Q: The target is a GNAT family protein from Enterococcus, with the sequence: MNISLRKATIDDSPLIQKWWQDGKVMAAVGFPQGLAVSIEEVQQSLHYYEEVSGEFLLIIDEKGHPIGEFAYKPIEAKGATFDIKIGELSRQRQGYGKAALEKGMQRIAAQNRFNRIEITVNSTNEPALKLYEKVGFKQSGFLKDHWVNQVGERCSTVVMVYELADADNGLNKSN

The starting minibinder is: MTTKEKYELFELLQQLFPELIEEFEREARKKGVSEEDIKKARDELQQIFDVVMFFFMQVLLNFN

Predicted complex (target, then binder):
């Protein structure tokens, strides 16, 4: 699976809006009816990632088509976090998510700024939980039935962490 | 803030929003706003709140 990551621009906002309005895309993060998000609100999110020294990236297939997003940013205590979605439904469950995850994690590590990657995952998102464990994330917490999704269902959250090696942080300072 | 603390704040916002909507509806009825217009306004407020909660997740939570 040969994908690339490129920085989203404001010209990509209609495509990202389409994905966030699509409840089938957004169900895993708690919005099974999608979001009534405007183009301007998408653009604000793109600016936010730049402002906090993260990146909002698009997942690009071998033919140059944007199929999803990988957005990462710093968090407290030299951590990083990310959000990943395959927005094109026809491309889901074909290995694109794993390929983008591996490339995105490599990009985060290459920043040489972070000691860990920390994410939270809905406990019912079994495919994501299995994928993150396979690539080396470990569960570090569990929040049982602590929030309610868009359609009134109680949700639990798994906290997962991937520790970054100190040598990687030191060796890539010139980049 | 810890991830747990961020989620506690998220849950508090979820608990407070229905109370705000009920107060909004009560005050609109006192002003003579029709039930049709109240429902339309409530539906629009819910859509806004969903977007706000998503951006809260994006900014403060590490949700996937």
């Amino acid at each position: 699976m040969n994908i690339s990551l490129r920085k989203a621009t404001i010209d990509d906002s209609p495509l990202i809006q389409k994905w966030w309005q699509d409840g089938k895309v957004m169900a895993a993060v708690g919005f099974p009816q999608g979001l009534a998000v405007s183009i301007e609100e998408v653009q604000q999110s793109l600016h936010y990632y730049e402002e906090v020294s993260g990146e909002f990236l698009l997942i690009i297939d071998e033919k140059g088509h944007p199929i999803g997003e990988f957005a990462y940013k710093p968090i407290e205590a030299k951590g990083a976090t990310f959000d990943i979605k395959i927005g094109e439904l026809s491309r889901q469950r074909q290995g694109y998510g794993k390929a983008a995850l591996e490339k995105g994690m490599q990009r985060i590590a290459a920043q040489n700024r972070f000691n860990r990657i920390e994410i939270t995952v809905n406990s019912t998102n079994e495919p994501a939980l299995k994928l993150y464990e396979k690539v080396g994330f470990k569960q570090s917490g569990f929040l049982k039935d602590h929030w309610v999704n868009q359609v009134g269902e109680r949700c639990s959250t798994v906290v997962m962490v991937y520790e970054l090696a100190d040598a990687d942080n030191g060796l890539n300072k010139s980049n | 803030m810890t991830t747990k603390e961020k989620y506690e704040l998220f849950e508090l916002l979820q608990q407070l929003f229905p109370e705000l909507i009920e107060e909004f509806e009560r005050e609109a009825r006192k002003k003579g706003v029709s039930e049709e217009d109240i429902k339309k306004a409530r539906d629009e407020l819910q859509q806004i709140f969903d977007v706000v909660m998503f951006f809260f997740m994006q900014v403060l939570l590490n949700f996937n």

A: The structures and binding effects described here are computed, not measured, however plausible they seem.

Q: The first trial is N62S. Binder Asn62 rests against target Thr81, and its backbone hydrogen-bonds to Thr120. What happens?

A: The predicted effect is neutral, so the starting design remains the baseline. Serine makes no lasting contact, which suggests that the asparagine's contacts are dispensable here.

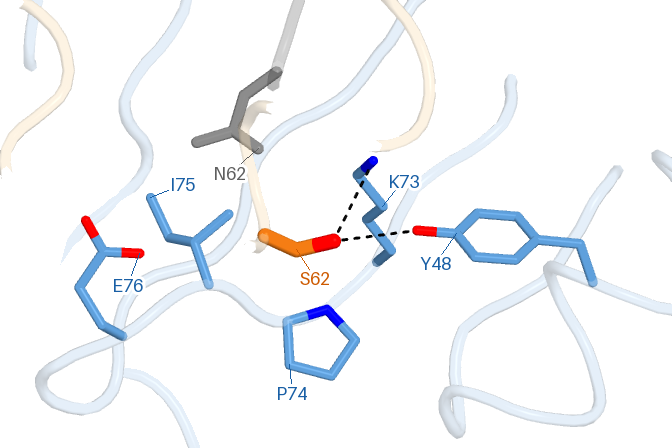
N62S near target Tyr48, Lys73 and Ile75, with the old side chain gray, the new one orange and target residues blue. Dashes in these pictures mark polar contacts in a single prediction; a bond that most other predictions lack is treated as absent in the text.

Q: What about V59Q? Valine, in the binder's second helix, lies against target Tyr48.

A: The predicted effect is positive, and V59Q enters the baseline. Glutamine still packs there, and backbone hydrogen bonds form with target Tyr48 and Lys73. Glutamine suits helices better than valine, which may help position this helix end.

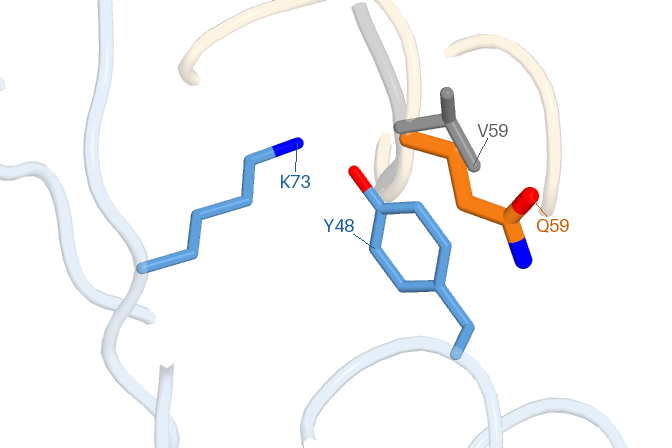
V59Q with target Tyr48 and Lys73.

Q: Next is F54Y. Binder Phe54 sits among target Trp20, Met26, Phe31 and Leu35.

A: The prediction is essentially unchanged, as is the baseline. Tyrosine preserves that packing, and its hydroxyl hydrogen-bonds to target Asp83 and Lys85. Those bonds may only repay the cost of taking polar groups out of water.

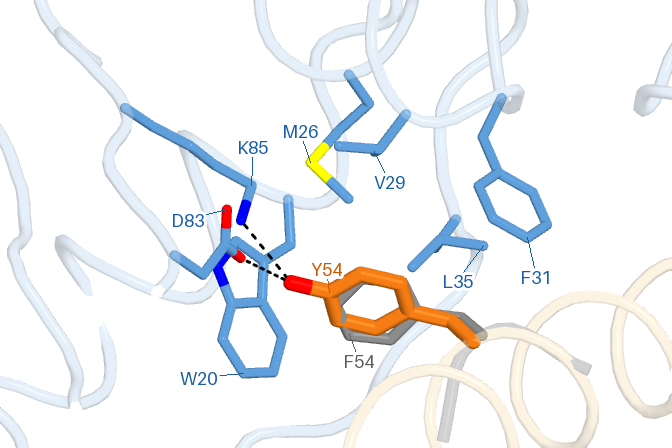
F54Y with target Trp20, Phe31, Asp83 and Lys85.

Q: Suppose M57L, Q59F, L61F and N62K come together. Binder Met57 touches target Phe31 and Trp147, Gln59 bonds to Tyr48 and Lys73, Leu61 grazes Lys73, and Asn62 meets Ile75, Thr81, Glu118 and Thr120.

A: Their predicted effect is negative, and they are dropped. Binder Leu57 misses target Trp147, Phe59 loses the bond to Tyr48, Phe61 finds no steady partner, and Lys62 hardly engages. The loosened binder tail may be responsible, but no single substitution can be blamed.

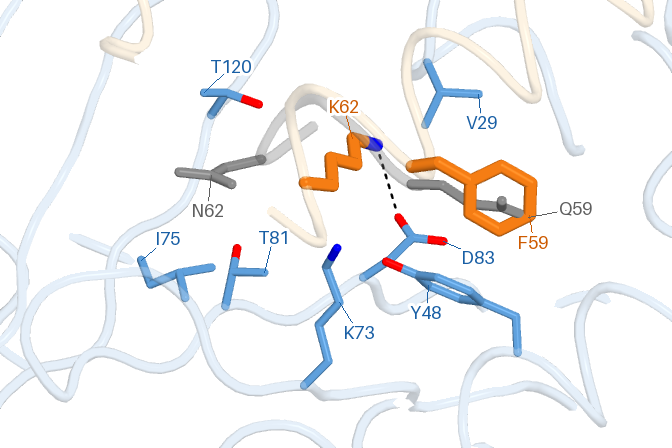
N62K and Q59F near target Tyr48, Lys73 and Thr120.

Q: And Q14T, F54Y, Q58E and F63L? Binder Gln14 bonds to the backbone of target Val148, Phe54 fills its hydrophobic pocket, Gln58 meets Ser45, Tyr49 and Lys73, and Phe63 meets Thr120 and Trp147.

A: The predicted effect is neutral, and the baseline stands. Binder Thr14 keeps the Val148 bond, Tyr54 adds one to target Lys85, and Glu58 preserves glutamine's contacts. Leu63 packs only on target Thr120. Gains and losses could be cancelling.

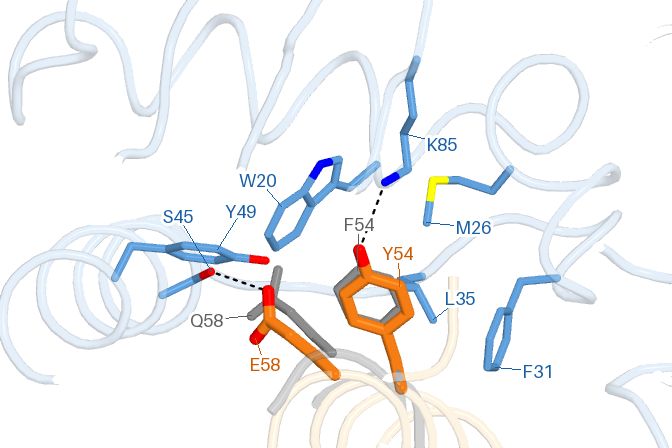
F54Y and Q58E with target Trp20, Ser45, Tyr49 and Lys85.

Q: How does F55L fare? The binder's ring lies against target Trp20, Val37 and Glu41.

A: It makes no real difference to the prediction and is set aside. Leucine only brushes target Gln44, while binder Val51 regains contact with target Val37, perhaps compensating for the missing ring.

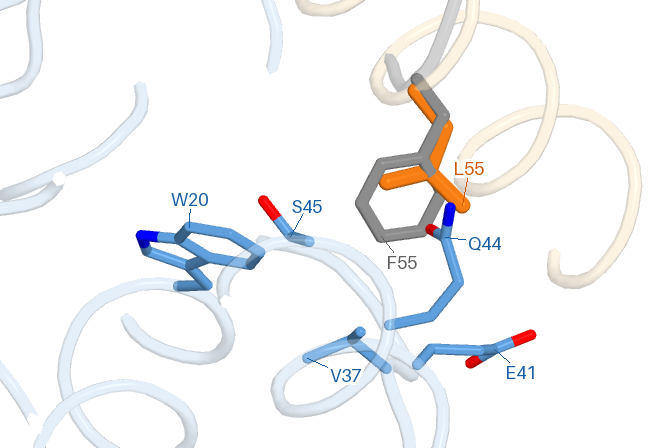
F55L near target Trp20, Val37, Glu41 and Gln44.

Q: Y7F removes a hydroxyl from the binder's first helix. Tyr7 hydrogen-bonds to target Thr120 and packs against it, Leu143 and His146.

A: The predicted effect is neutral, leaving the baseline alone. Phenylalanine retains the packing and also touches target Trp147 and Thr157. The ring seems to matter more than the hydrogen bond.

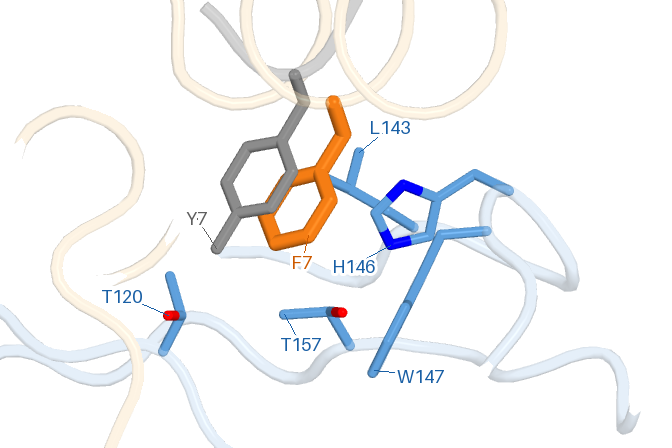
Y7F with target Thr120, Leu143, His146 and Trp147.

Q: What of N62R? Binder Asn62 packs on target Ile75 and Thr81 and bonds to Glu118 and Thr120.

A: Again the predicted effect is neutral, and nothing is kept. Arginine barely engages, while binder Glu11 gains a salt bridge to target Arg154. As with serine, losing this asparagine alone appears tolerable.

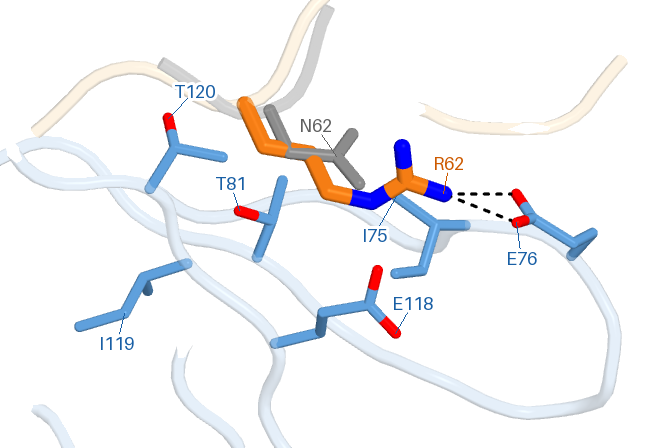
N62R near target Ile75, Thr81, Glu118 and Thr120.

Q: The next trial combines T3I, Y7F, I48K and F54Y. Binder Thr3 bonds to target Glu118, Ile48 has no steady partner, and Tyr7 and Phe54 occupy the sites already described.

A: Here the predicted effect is positive, and all four join V59Q in the baseline. Binder Ile3 and Phe7 pack on target Thr120, as does Phe63. Tyr54 reaches target Val29 and bonds to Asp83 and Lys85, while Lys48 stays unengaged. Y7F and F54Y were each neutral alone, so the gain may come from the other substitutions or from the combination.

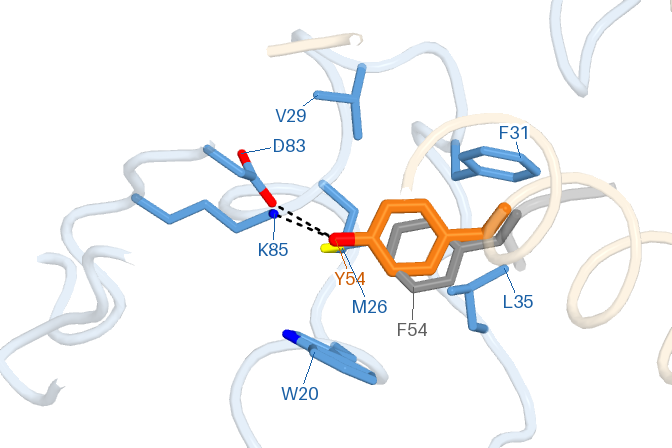
F54Y with target Trp20, Val29, Asp83 and Lys85.

Q: What does Q14M do? Binder Gln14 packs on target Val148 and hydrogen-bonds to its backbone.

A: Its predicted effect is negative, so glutamine stays. Methionine merely skims target Val148 and Asn149. Although similar in length, it has no amide, which probably deprives that backbone of a partner.

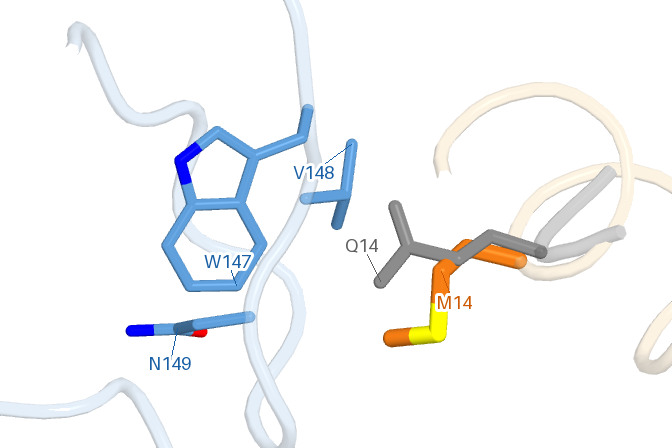
Q14M near target Trp147, Val148 and Asn149.

Q: And K4R, where the binder's lysine leans on target Leu143?

A: The predicted effect is neutral, and lysine is retained. Arginine keeps the charge but scarcely touches that leucine, suggesting a peripheral contact.

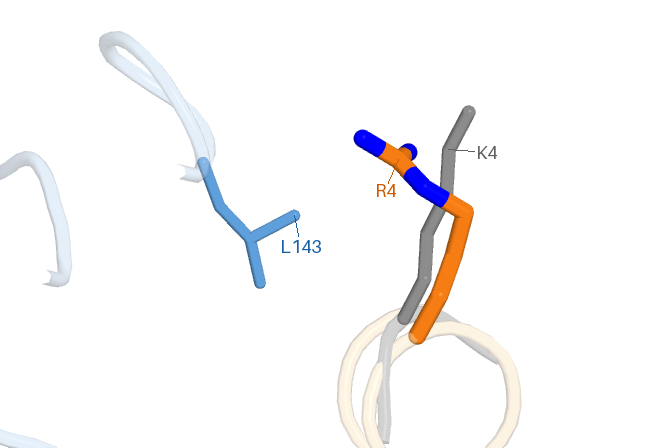
K4R beside target Leu143.

Q: Consider V51Q, Q59M, N62A and N64T. Binder Val51 touches target Val37, Gln59 holds Tyr48 and Lys73, and Asn62 meets Ile75, Thr81 and Thr120. Asn64 bonds to target Phe82, Thr120 and Tyr132.

A: Together they have a negative predicted effect and are discarded. Binder Gln51 bonds to the backbone of target Ala36, Met59 keeps glutamine's contacts, and Ala62 still reaches Thr120. Thr64 loses the Phe82 bond but gains one to Asn125. Elsewhere, binder Phe55 leaves target Trp20. With so many contacts kept or replaced, they do not clearly explain the result.

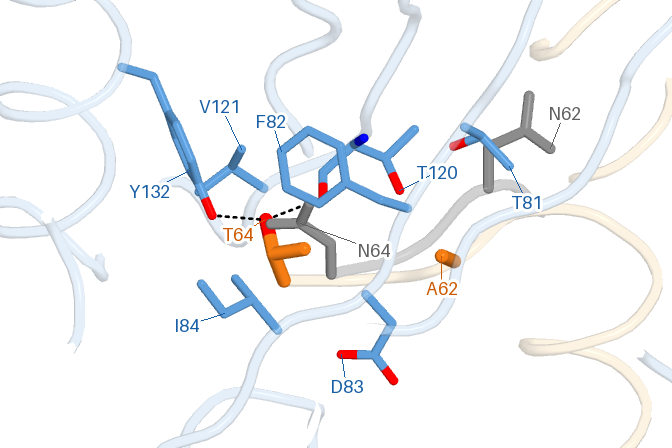
N64T and N62A with target Thr81, Phe82, Thr120 and Tyr132.

Q: What about L61K? Binder Leu61 hydrogen-bonds to target Thr120 through its backbone.

A: The effect is predicted to be negative, and leucine remains. Lysine only grazes target Tyr48 and Ile75, and the bond disappears, as do those from binder Tyr54 to target Asp83 and from Gln58 to Ser45. Since any side chain could support a backbone bond, the likely cause is a shift in how the binder sits.

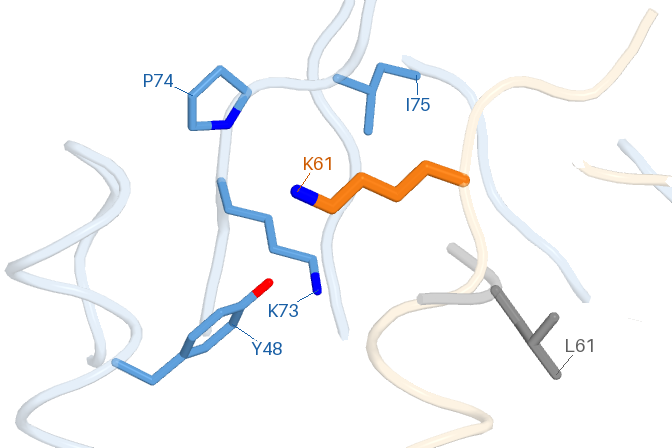
L61K near target Tyr48, Lys73 and Ile75.

Q: Now take Q14F, L60Q, L61T and N62K. Binder Gln14 bonds to target Val148, Leu60 brushes Lys73, and Leu61 and Asn62 bond to Thr120.

A: The predicted effect is strongly negative, and the baseline holds. Binder Phe14 packs on target Trp147 without the Val148 bond, Gln60 stays marginal, and Thr61 disengages. Lys62 forms a salt bridge with target Asp83, but binder Ile3 and Phe7 leave Thr120. Disturbing both the first helix and the tail plausibly outweighs the new charge pair.

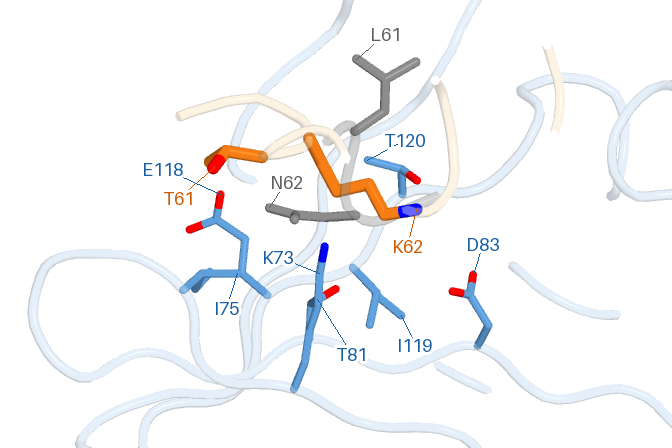
N62K and L61T near target Lys73, Asp83 and Thr120.

Q: How about F7K? Binder Phe7 lies across target Thr120, Leu143, His146 and Thr157.

A: This has a negative predicted effect, so the ring stays. Lysine touches only target Leu143, and binder Ile3 and Lys4 lose their packing too. Tyrosine and phenylalanine both serve here, so the patch seems to need a broad surface that a flexible, charged chain cannot supply.

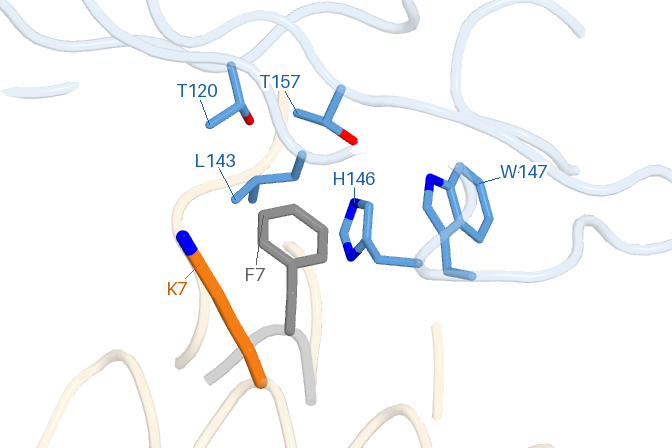
F7K near target Thr120, Leu143, His146 and Thr157.

Q: E11G, F55L, M57A and Q59S all shrink side chains. Binder Glu11 touches target His146, Phe55 covers Trp20, Glu41 and Ser45, Met57 meets Phe31 and Trp147, and Gln59 bonds to Tyr48 and Lys73.

A: A large negative effect is predicted, and none is kept. Binder Gly11 and Ala57 hardly touch the target, Leu55 still packs on Trp20 and Glu41, and Ser59 loses the backbone bonds. Binder Gln14 also releases target Val148. F55L was neutral on an earlier baseline, so lost packing elsewhere, or glycine weakening the helix, is the likelier cause.

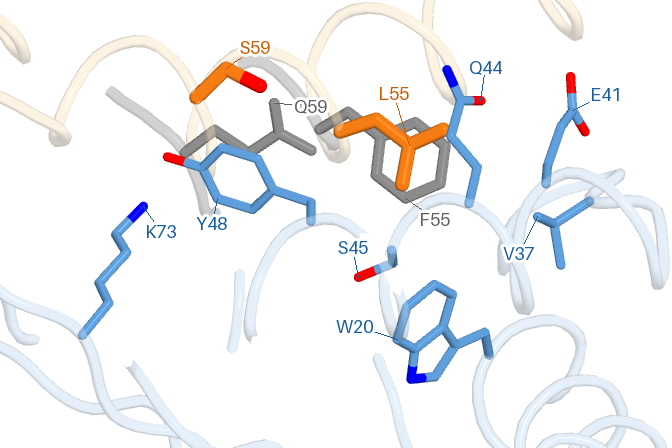
F55L and Q59S near target Trp20, Glu41, Tyr48 and Lys73.

Q: What follows from E11Q, Q59Y, N62T and N64L? Binder Glu11 rests on target His146, Gln59 bonds to Tyr48 and Lys73, Asn62 to Thr120, and Asn64 to Phe82, Thr120 and Tyr132.

A: The predicted effect is negative, and the baseline is unchanged. Binder Gln11 barely meets target His146, Tyr59 packs on Tyr48 without bonding, Thr62 moves to Lys73, and Leu64 only brushes Ile75. The tail's lost hydrogen bonds may explain it, though no substitution is isolated.

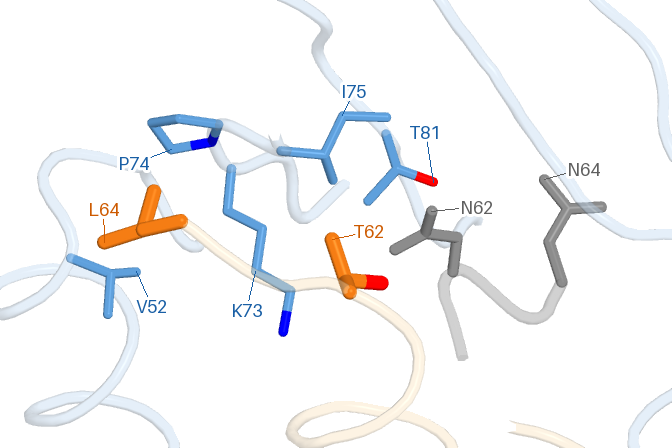
N64L and N62T near target Lys73, Ile75 and Thr81.

Q: And E11T by itself, replacing the binder glutamate that lies against target His146?

A: Its predicted effect is positive, and it joins the baseline. Threonine packs on target Trp147 instead. A compact, uncharged side chain with a methyl group probably suits that aromatic surface better than glutamate does.

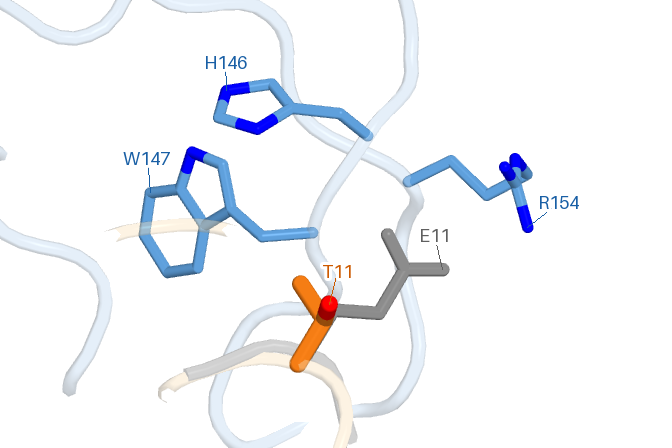
E11T with target His146, Trp147 and Arg154.

Q: What about Q14I? Binder Gln14 still hydrogen-bonds to the backbone of target Val148.

A: The predicted effect is negative, and glutamine is kept. Isoleucine packs on that valine but cannot bond to it, and the salt bridge from binder Lys6 to target Glu76 disappears. Methionine and phenylalanine also lost the bond, whereas threonine kept it within a neutral combination, so a polar side chain seems to be needed.

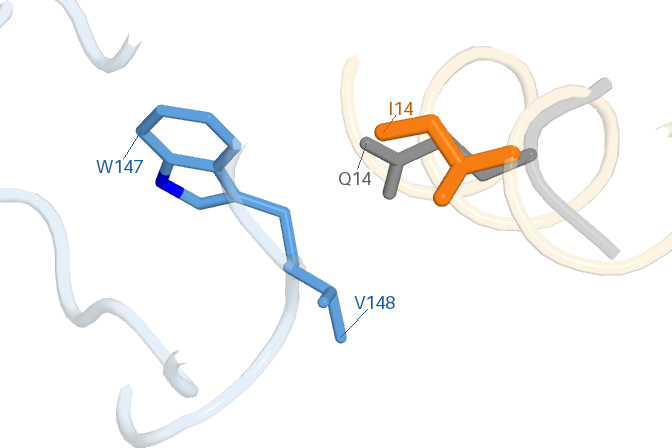
Q14I with target Trp147 and Val148.

Q: Which design is best overall?

A: The one carrying T3I, Y7F, E11T, I48K, F54Y and V59Q, which is predicted to bind far better than the start, with a confidently modelled interface. Its sequence is: MTIKEKFELFTLLQQLFPELIEEFEREARKKGVSEEDIKKARDELQQKFDVVMYFFMQQLLNFN

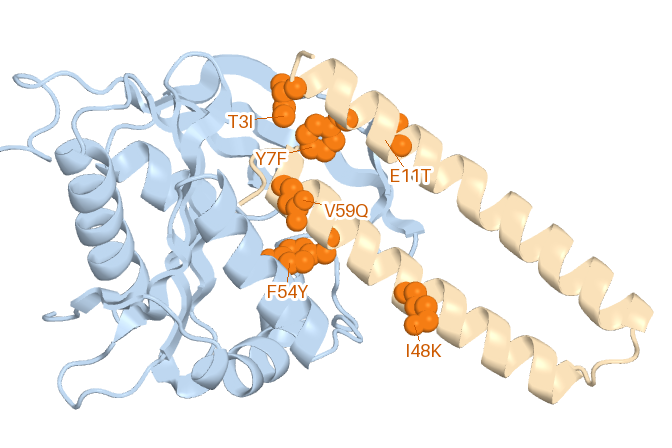
The final complex, with the target pale blue, the binder pale orange and side chains that differ from the start as orange spheres.

Q: What does this target want from a binder?

A: On the binder's first helix, the predictions favor an aromatic ring at position 7 against target Thr120, Leu143 and His146, threonine at 11 against Trp147, and a hydrogen-bonding side chain at 14 for the backbone of Val148.

On the second helix, they favor glutamine at 59 beside target Tyr48 and Lys73. Either phenylalanine or tyrosine suits position 54, in the pocket formed by target Trp20, Met26, Phe31 and Leu35. Binder Met57, spanning target Phe31 and Trp147, is probably worth keeping, although it was changed only in combinations.

In the binder's tail, they favor retaining Leu61 and the hydrogen bonds to target Phe82, Thr120 and Tyr132. Binder positions 4, 55 and 62 tolerate the single substitutions tried. The predictions argue against lysine at 7 or 61, nonpolar side chains at 14, and shrinking several interface residues or reworking the tail all at once.